# Mutating a nanobody against flagellar FliJ

The target is the flagellar FliJ protein from Bacillaceae.

Target sequence: MADSKTLEKLLDLRDRDKQTAQKDYKLSVERFEDVASEMYTLLKKKEDAEAAYQREIGEAPAFVGSLTSHSEYIAKLKTKIARLQTAVGNARKDMETKQDKLTAAYVETKKFERIIERKKEKHQAVVKAEESKQMDEISTLQFNKNRDW

Starting nanobody, numbered sequentially along the chain: QVQLQESGGGLVQAGESLRLSCAASGGTSSIKTMGWFRQAPGKEREFVASISLIWGSTYAMDFVKGRFTISRDNSKNTLYLQMNSLKPEDTAVYYCAAGSRYAPSILEDFYDYWGQGTQVTVSS

Modelled complex:
Amino acid sequence: MADSKTLEKLLDLRDRDKQTAQKDYKLSVERFEDVASEMYTLLKKKEDAEAAYQREIGEAPAFVGSLTSHSEYIAKLKTKIARLQTAVGNARKDMETKQDKLTAAYVETKKFERIIERKKEKHQAVVKAEESKQMDEISTLQFNKNRDW
Amino acid sequence: QVQLQESGGGLVQAGESLRLSCAASGGTSSIKTMGWFRQAPGKEREFVASISLIWGSTYAMDFVKGRFTISRDNSKNTLYLQMNSLKPEDTAVYYCAAGSRYAPSILEDFYDYWGQGTQVTVSS
């Protein structure tokens, strides 16, 4: 049963599925962005702390208390980074699952849109063919009329 | 301030390969993702592939998997799209896009900067 009204209802259903998948995806992106931003910040802090540590080693004489403080801070950052890596990975996997689902919903919506578009093109082709037939009939009648004279 | 300039489009025969480039300039330090979209005549613009500049992860649509490869050159702030086994249905204007989000995305709304596009035409 593939009439125009049935196809429009199926398109509406696919569009609602697409909208739901898009909402779920956007929420998963926000969760990923939160943990990814925190991870990036920690990695930058670690990089800066490591550079500061290397500069202090290169200066003579080095103060042992300062080197110890830098070392402890870097170790603390490494621990935070390690814990956050699991959260980032989980958020990424959830986001990727939602993205695949959204992609599938987009493909399904496009399928129904093409079916409806093709039906409209077939209808317009029928209408145009009838108009051309009508014009040919008028032209033939006019030609025959003039030819008798 | 970010400016994106695509290049490498052209006319090719079906089955041939083409490599698109996108040079990014201006305040590019805020860019965390880049991607490619395409728009065939009379069609809506559609997502092709994207890459995270922070993590290196990529995402590509199924219709191009195995044929198109997205990559980048950090030293030149350049994004590439290697397109192999081209088909007439790949004919489109290809757009480079860039955004400040960490996640690659199929949604246009997630990209803040766009190039002017480069035409790819694949003849049968």
């Amino acid at each position: 049963m593939a009439d125009s009204k049935t196809l429009e209802k199926l398109l509406d259903l696919r569009d609602r599925d697409k909208q739901t998948a898009q909402k779920d995806y956007k929420l998963s992106v926000e969760r990923f962005e939160d943990v990814a931003s925190e991870m990036y910040t920690l990695l930058k802090k670690k990089e800066d702390a490591e550079a500061a540590y290397q500069r202090e080693i290169g200066e003579a004489p080095a103060f042992v208390g300062s080197l110890t403080s830098h070392s402890e801070y870097i170790a603390k950052l490494k621990t935070k980074i390690a814990r956050l890596q699991t959260a980032v990975g989980n958020a990424r996997k959830d986001m990727e699952t939602k993205q695949d689902k959204l992609t599938a919903a987009y493909v399904e919506t496009k399928k129904f849109e093409r079916i409806i578009e093709r039906k409209k093109e077939k209808h317009q082709a029928v209408v145009k063919a009838e108009e051309s037939k009508q014009m040919d009939e008028i032209s033939t009648l006019q030609f025959n009329k003039n030819r008798d004279w | 301030q970010v400016q994106l300039q695509e290049s490498g489009g052209g006319l090719v025969q079906a089955g041939e390969s083409l490599r698109l480039s996108c040079a990014a300039s201006g305040g590019t330090s805020s860019i965390k993702t880049m991607g490619w979209f395409r728009q065939a005549p009379g069609k809506e613009r559609e997502f092709v592939a994207s890459i995270s500049l922070i993590w290196g992860s990529t995402y590509a649509m199924d219709f191009v998997k195995g044929r198109f490869t997205i990559s980048r050159d950090n030293s030149k702030n350049t994004l590439y799209l290697q397109m192999n086994s081209l088909k007439p249905e790949d004919t489109a204007v290809y757009y480079c896009a860039a955004g400040s989000r960490y996640a690659p995305s199929i949604l246009e709304d997630f990209y803040d900067y766009w190039g002017q596009g480069t035409q790819v035409t694949v003849s049968s």

Every structure and binding outcome here is computed, and none has been measured.

## Tyr59Gly and Tyr102Phe

With Tyr59Gly and Tyr102Phe, predicted binding comes out stronger than for the starting design. In CDR2, Tyr59 rests on the target's Gln99 and hydrogen-bonds to its Asp100 and Thr103, contacts that glycine gives up. In CDR3, Phe102 does what tyrosine did, lying against target Glu33, Ala36, Ser37 and Tyr40 with a backbone hydrogen bond to Glu33.

The binder's Ile106 also gains packing and a backbone hydrogen bond with target Tyr25, so the loop may be settling better. Neither mutation can take sole credit, and both enter the baseline.

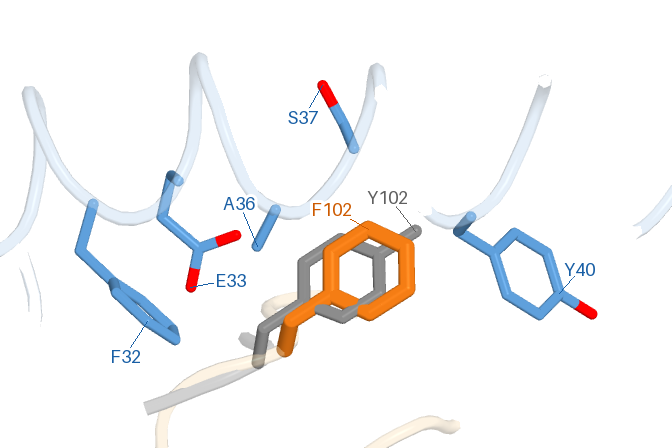
Tyr102Phe beside target Glu33, Ala36, Ser37 and Tyr40, with the old side chain gray, the new one orange and target residues blue. In every panel, a dashed line is a polar contact in that particular model; the text follows the consensus of the predictions, so the two can differ.

## Trp55Phe and Ser57Tyr

The predicted verdict on Trp55Phe with Ser57Tyr is improved binding. Neither CDR2 position holds a steady contact in the baseline. Now Phe55 sits on target Ala36 and Met39, while Tyr57 reaches target Phe32, Val88 and Arg92. Nearby, the binder's Lys32 picks up target Tyr40.

The two rings probably help by covering a largely nonpolar patch, including the hydrocarbon stretch of the arginine. Both are carried forward.

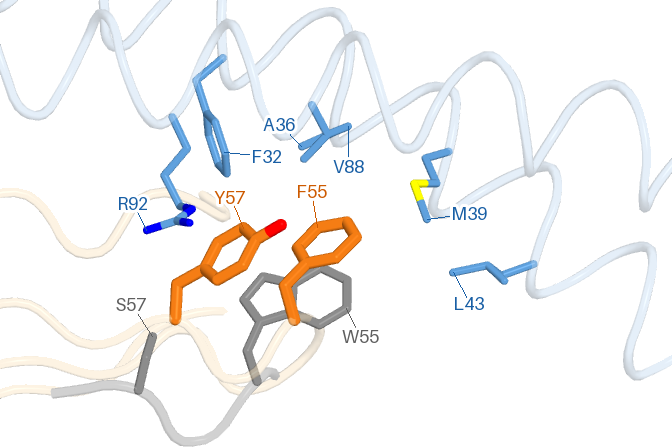
Trp55Phe and Ser57Tyr with target Phe32, Ala36, Met39, Val88 and Arg92.

## Phe102Ile and Ser105Leu

The binder bearing Phe102Ile and Ser105Leu is predicted to engage the target about as tightly as the baseline does. Ile102 keeps the backbone bond to target Glu33 and the packing on Ala36 and Ser37, adding Phe32 but losing Tyr40. Leu105 trades serine's hydrogen bond to target Tyr25 for contact with Val29.

A sizeable aliphatic side chain thus seems able to stand in for the ring at 102, at least in this pairing. The baseline stays.

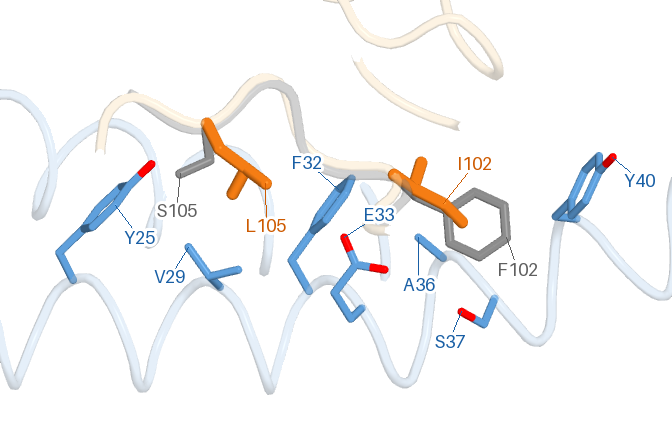
Phe102Ile and Ser105Leu among target Tyr25, Val29, Phe32, Glu33, Ala36 and Ser37.

## Phe102Thr and Leu107Ile

The computed effect of Phe102Thr with Leu107Ile is highly unfavorable for binding. No reliable bound structure emerges, so there are no new contacts to inspect. Threonine is smaller and more polar than the phenylalanine spanning target Glu33 to Tyr40, and isoleucine branches closer to the backbone than the leucine on target Tyr25 and Lys26. Either could unseat CDR3.

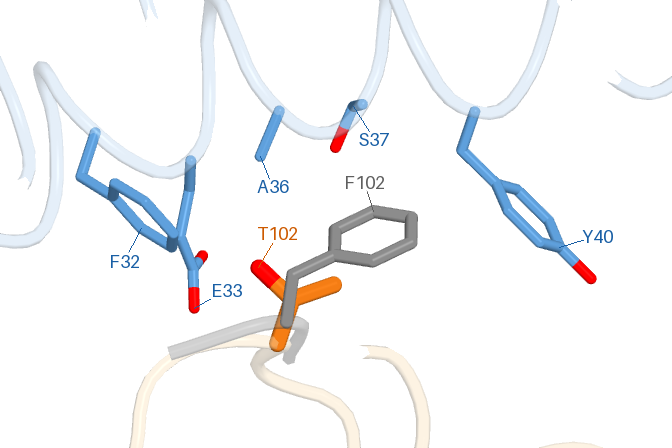
Phe102Thr at the site formed by target Phe32, Glu33, Ala36, Ser37 and Tyr40.

## Tyr57Ser and Phe110Leu

Tyr57Ser with Phe110Leu weakens predicted binding. Going back to serine abandons target Phe32, Val88 and Arg92, although the binder's Phe55 now touches Phe32. In CDR3, Leu110 only grazes target Val29, where phenylalanine covered both Val29 and Lys26. Both mutations shed buried surface, and this variant alone cannot apportion the cost.

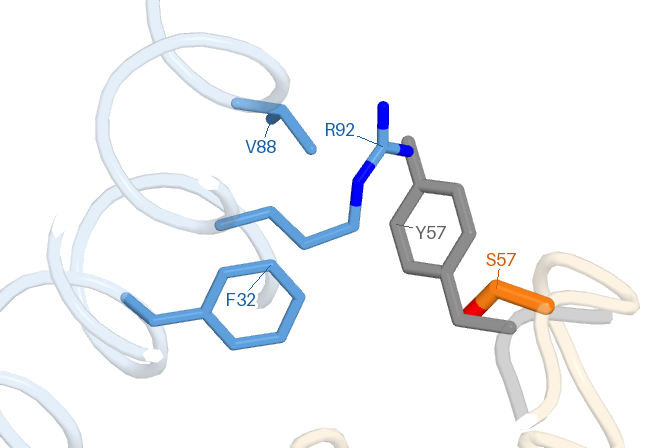
Tyr57Ser facing target Phe32, Val88 and Arg92.

## Phe102Asn and Leu107Phe

The predicted affinity with Phe102Asn and Leu107Phe trails the baseline's by a wide margin. The complex has no dependable modelled arrangement. Asparagine brings a polar amide to the patch around target Ala36, where burial without hydrogen-bond partners would be costly. The larger Phe107 might also contribute, but it is again a loss of hydrophobic bulk at 102 that accompanies the collapse.

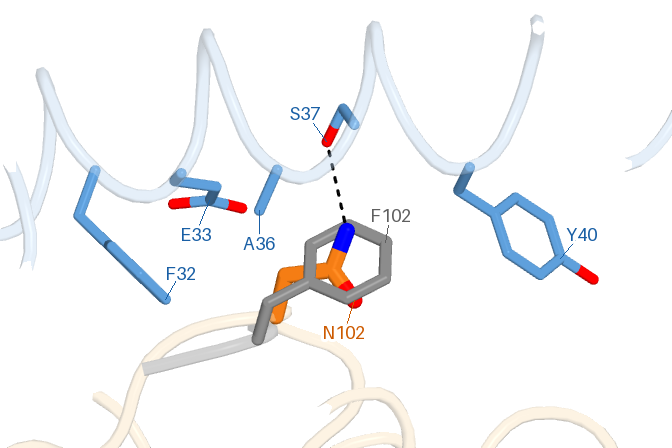
Phe102Asn near target Glu33, Ala36, Ser37 and Tyr40.

## Leu107Phe and Phe110Ile

With Leu107Phe and Phe110Ile, predicted binding is about equal to the baseline's. Phe107 keeps target Tyr25 and Lys26 and extends to the target's Gln22 and Leu102, while Ile110 makes no lasting contact. The binder's Arg101 gains a salt bridge to target Glu33, and its Asp109 loses one to target Lys26.

Gains and losses may simply cancel, and the baseline is unchanged. Since Phe107 can be accommodated, Asn102 becomes the likelier cause of the previous result.

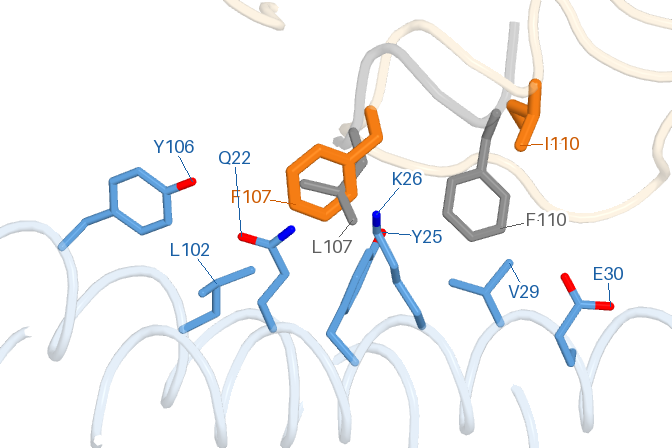
Leu107Phe and Phe110Ile with target Gln22, Tyr25, Lys26, Val29 and Leu102.

## Pro104Arg and Ser105Gly

For Pro104Arg with Ser105Gly, the prediction is that binding holds steady. Proline only brushes target Tyr25 and Met95, and arginine is just as distant from Tyr25 and Gln99. Glycine gives up the serine hydrogen bond to Tyr25, while the binder's Phe110 gains contact with that ring. These two CDR3 side chains appear to carry little of the interface, and neither mutation is kept.

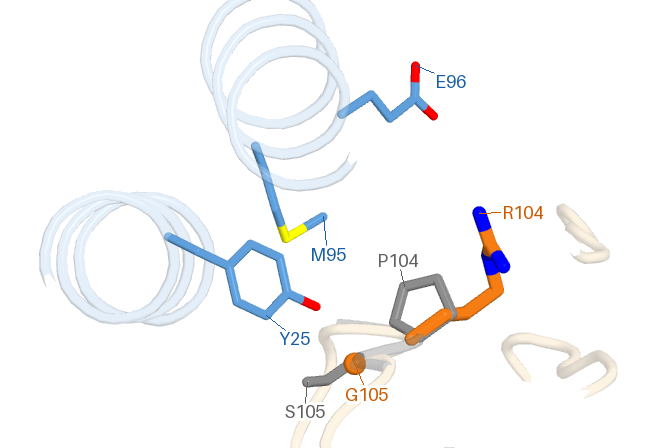
Pro104Arg and Ser105Gly near target Tyr25, Met95 and Glu96.

## Tyr57Ser and Phe102Gly

The binder bearing Tyr57Ser and Phe102Gly is expected to engage the target far less tightly than the baseline does. It finds no convincing placement. One ring is stripped from target Phe32, Val88 and Arg92, and another from around target Ala36. Ser57 still allowed a bound structure earlier, so the missing side chain and added flexibility at 102 probably deepen the loss.

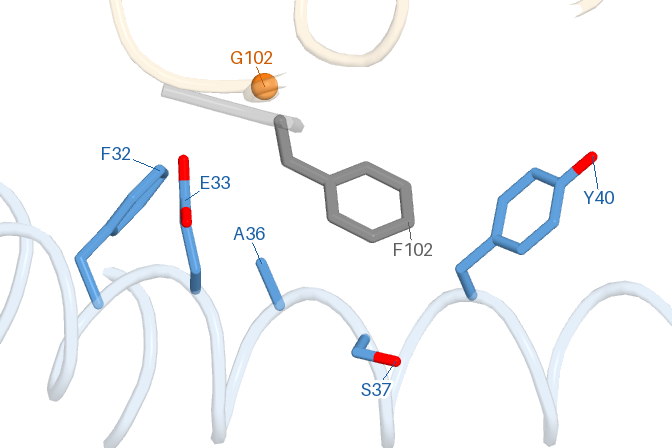
Phe102Gly opposite target Glu33, Ala36, Ser37 and Tyr40.

## Phe102Tyr and Leu107Trp

The modelled effect of Phe102Tyr with Leu107Trp is unfavorable for binding. Tyr102 reproduces phenylalanine's contacts, and Trp107 meets target Tyr25 and Lys26 just as leucine does. The losses are elsewhere in CDR3: Arg101's salt bridge to target Glu30, Ala103's packing on target Met95 and Ser105's hydrogen bond to target Tyr25. The bulky indole may displace the loop, though the restored hydroxyl at 102 could also matter.

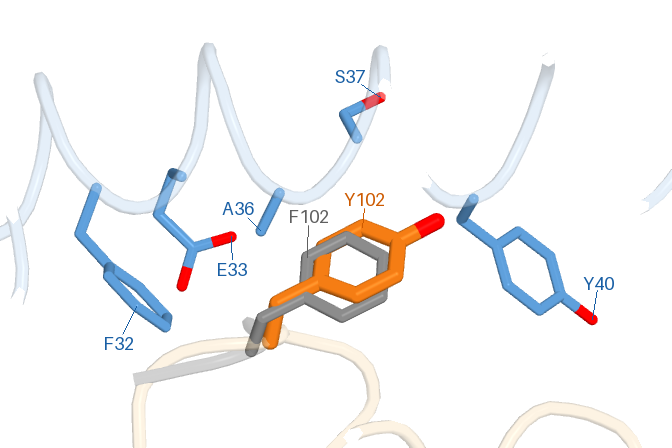
Phe102Tyr against target Glu33, Ala36, Ser37 and Tyr40.

## Phe55Tyr and Phe110Ala

Phe55Tyr with Phe110Ala leaves predicted binding essentially unchanged. Tyr55 stays on target Ala36 and Met39 and adds hydrogen bonds to the backbone of Ala36 and Tyr40. Ala110 loses target Lys26 and Val29, and the pair is not adopted.

This is the second variant to give up the ring at 110 without a net cost. That ring may be secondary, which would point to Tyr57Ser as the costlier partner of Phe110Leu.

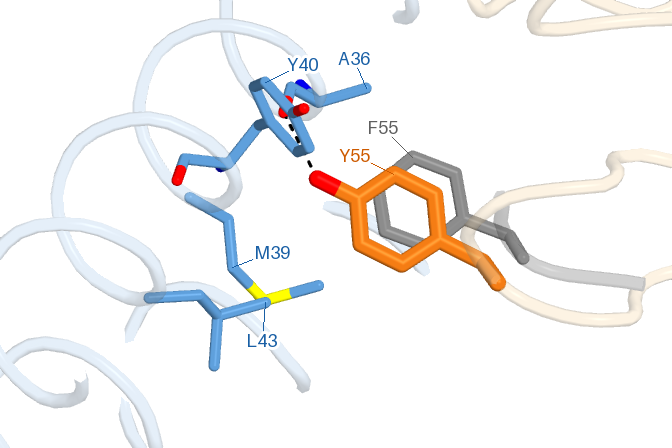
Phe55Tyr beside target Ala36, Met39, Tyr40 and Leu43.

## Phe55His and Ile106Val

The computed affinity with Phe55His and Ile106Val falls far below the baseline's. No trustworthy complex forms in the model. Histidine offers a smaller, more polar ring to target Ala36 and Met39, and valine shortens the side chain lying on target Tyr25 and Gln99. Both could loosen the packing, but without a structure the cause stays open.

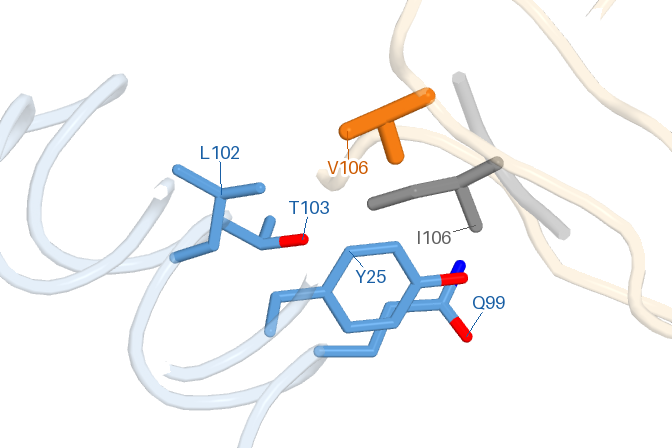
Ile106Val near target Tyr25, Gln99, Leu102 and Thr103.

## Ile106Arg and Leu107Val

With Ile106Arg and Leu107Val, predicted binding comes out weaker than for the baseline. Arg106 keeps target Gln99 and forms a salt bridge to target Asp100, but loses isoleucine's packing and backbone bond at Tyr25. Val107 holds target Tyr25 but no longer reaches Lys26.

The binder's Arg101 and Asp109 lose their salt bridges as well. One new charge pair apparently cannot repay a looser grip across the loop.

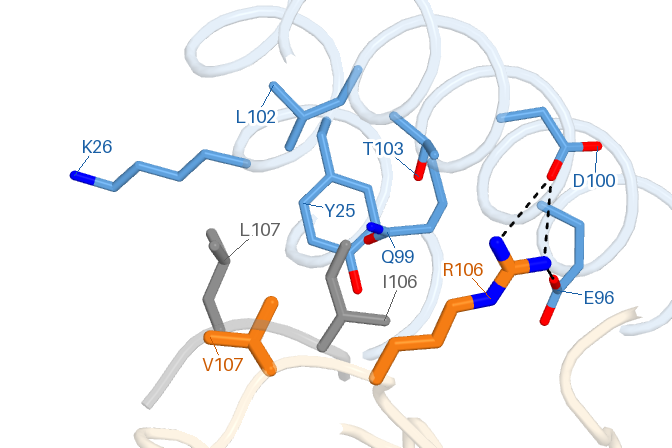
Ile106Arg and Leu107Val with target Tyr25, Lys26, Gln99 and Asp100.

## Ala103Val and Ile106Asp

The predicted verdict on Ala103Val with Ile106Asp is worsened binding. Val103 retains alanine's packing on target Phe32 and Met95 and its backbone bond to Glu33. Asp106, however, leaves target Tyr25 and scarcely meets Gln99, and the binder's Ser105 and Leu107 also let go of Tyr25. The contacts point toward aspartate, a short, charged side chain poorly suited to burial, though it is not tested alone.

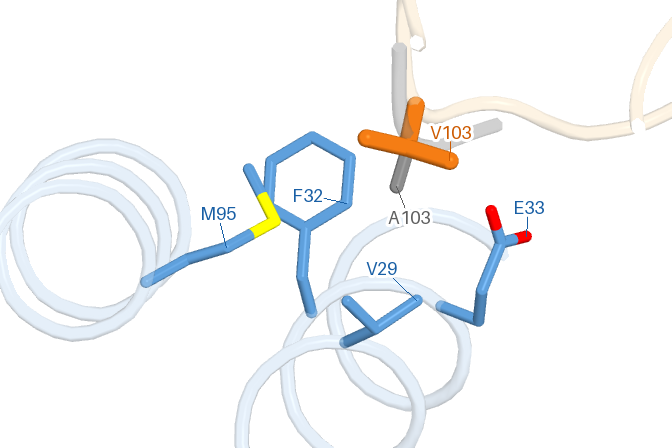
Ala103Val among target Val29, Phe32, Glu33 and Met95.

## Phe55Val and Ser105Gln

The binder bearing Phe55Val and Ser105Gln is predicted to engage the target much less tightly than the baseline does. Gln105 preserves the hydrogen bond to target Tyr25 and adds Val29. Val55 loses target Ala36 and Met39, while the neighboring Tyr57 slips off target Phe32 and Val88 and hydrogen-bonds to target Glu96. The likely problem is that valine is too short to hold CDR2 on its nonpolar patch.

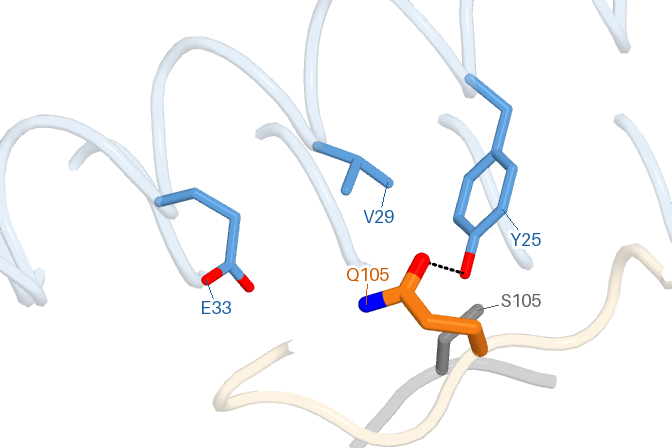
Ser105Gln beside target Tyr25, Val29 and Glu33.

## Thr33Ser and Gly59Ser

The computed effect of Thr33Ser with Gly59Ser is favorable for binding. Position 33, in CDR1, has no steady target contact with either side chain. Ser59 lightly touches target Arg92 and Gln99, where glycine made no steady contact, and the binder's Ala60 gains a backbone hydrogen bond to Gln99.

Serine may steady this stretch of backbone. Still, the binder's Arg101, Ser105 and Phe110 each lose an interaction, so the contacts explain the gain only partly. Both mutations are kept.

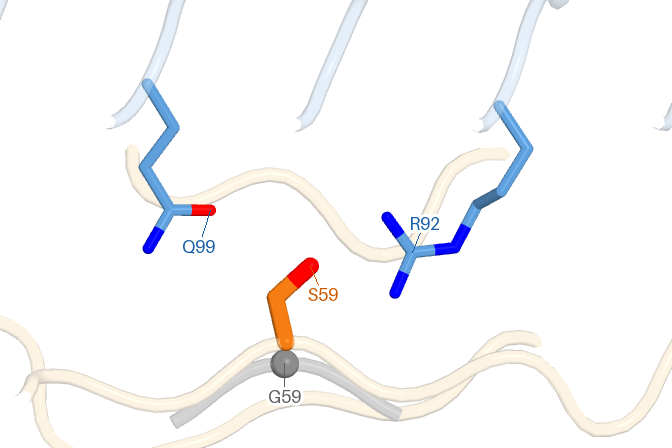
Gly59Ser next to target Arg92 and Gln99.

## The final design

That last variant is the best overall. It differs from the start by Thr33Ser, Trp55Phe, Ser57Tyr, Tyr59Ser and Tyr102Phe, and is predicted to bind far better, with a confidently modelled interface.

Final sequence: QVQLQESGGGLVQAGESLRLSCAASGGTSSIKSMGWFRQAPGKEREFVASISLIFGYTSAMDFVKGRFTISRDNSKNTLYLQMNSLKPEDTAVYYCAAGSRFAPSILEDFYDYWGQGTQVTVSS

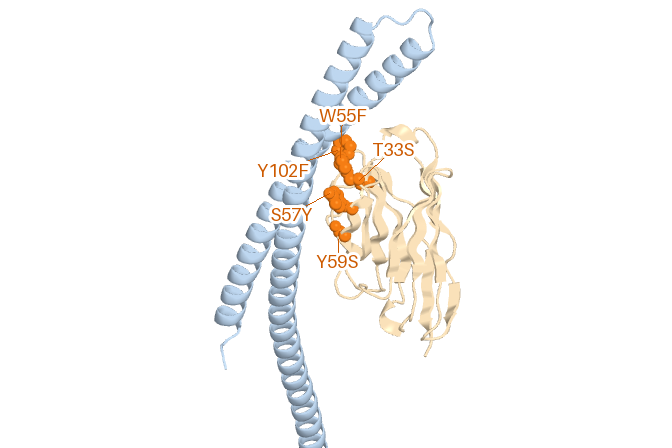
The whole final complex, with the target pale blue, the binder pale orange and side chains that differ from the start as orange spheres.

## What FliJ wants from a binder

The predictions favor hydrophobic side chains laid along the target's helices, supported by backbone hydrogen bonds to its Tyr25, Glu33, Arg92 and Gln99. In CDR2, they favor phenylalanine or tyrosine at 55 over target Ala36 and Met39, and tyrosine at 57 over target Phe32, Val88 and Arg92. Serine suits 59.

In CDR3, position 102 wants a large hydrophobic side chain near target Ala36, with phenylalanine best supported and isoleucine tolerated. Ala103 covers target Phe32 and Met95, while Ile106 and Leu107 hold target Tyr25, with phenylalanine a possible alternative at 107. Positions 104, 105 and 110 look more forgiving.

The predictions disfavor small or polar residues at 102, histidine or valine at 55, a return to serine at 57, shorter or charged residues at 106, and valine, isoleucine or tryptophan at 107. All were tested in pairs, so each warning is an inference. Above all, avoid trading the central packing for an extra salt bridge or hydrogen bond.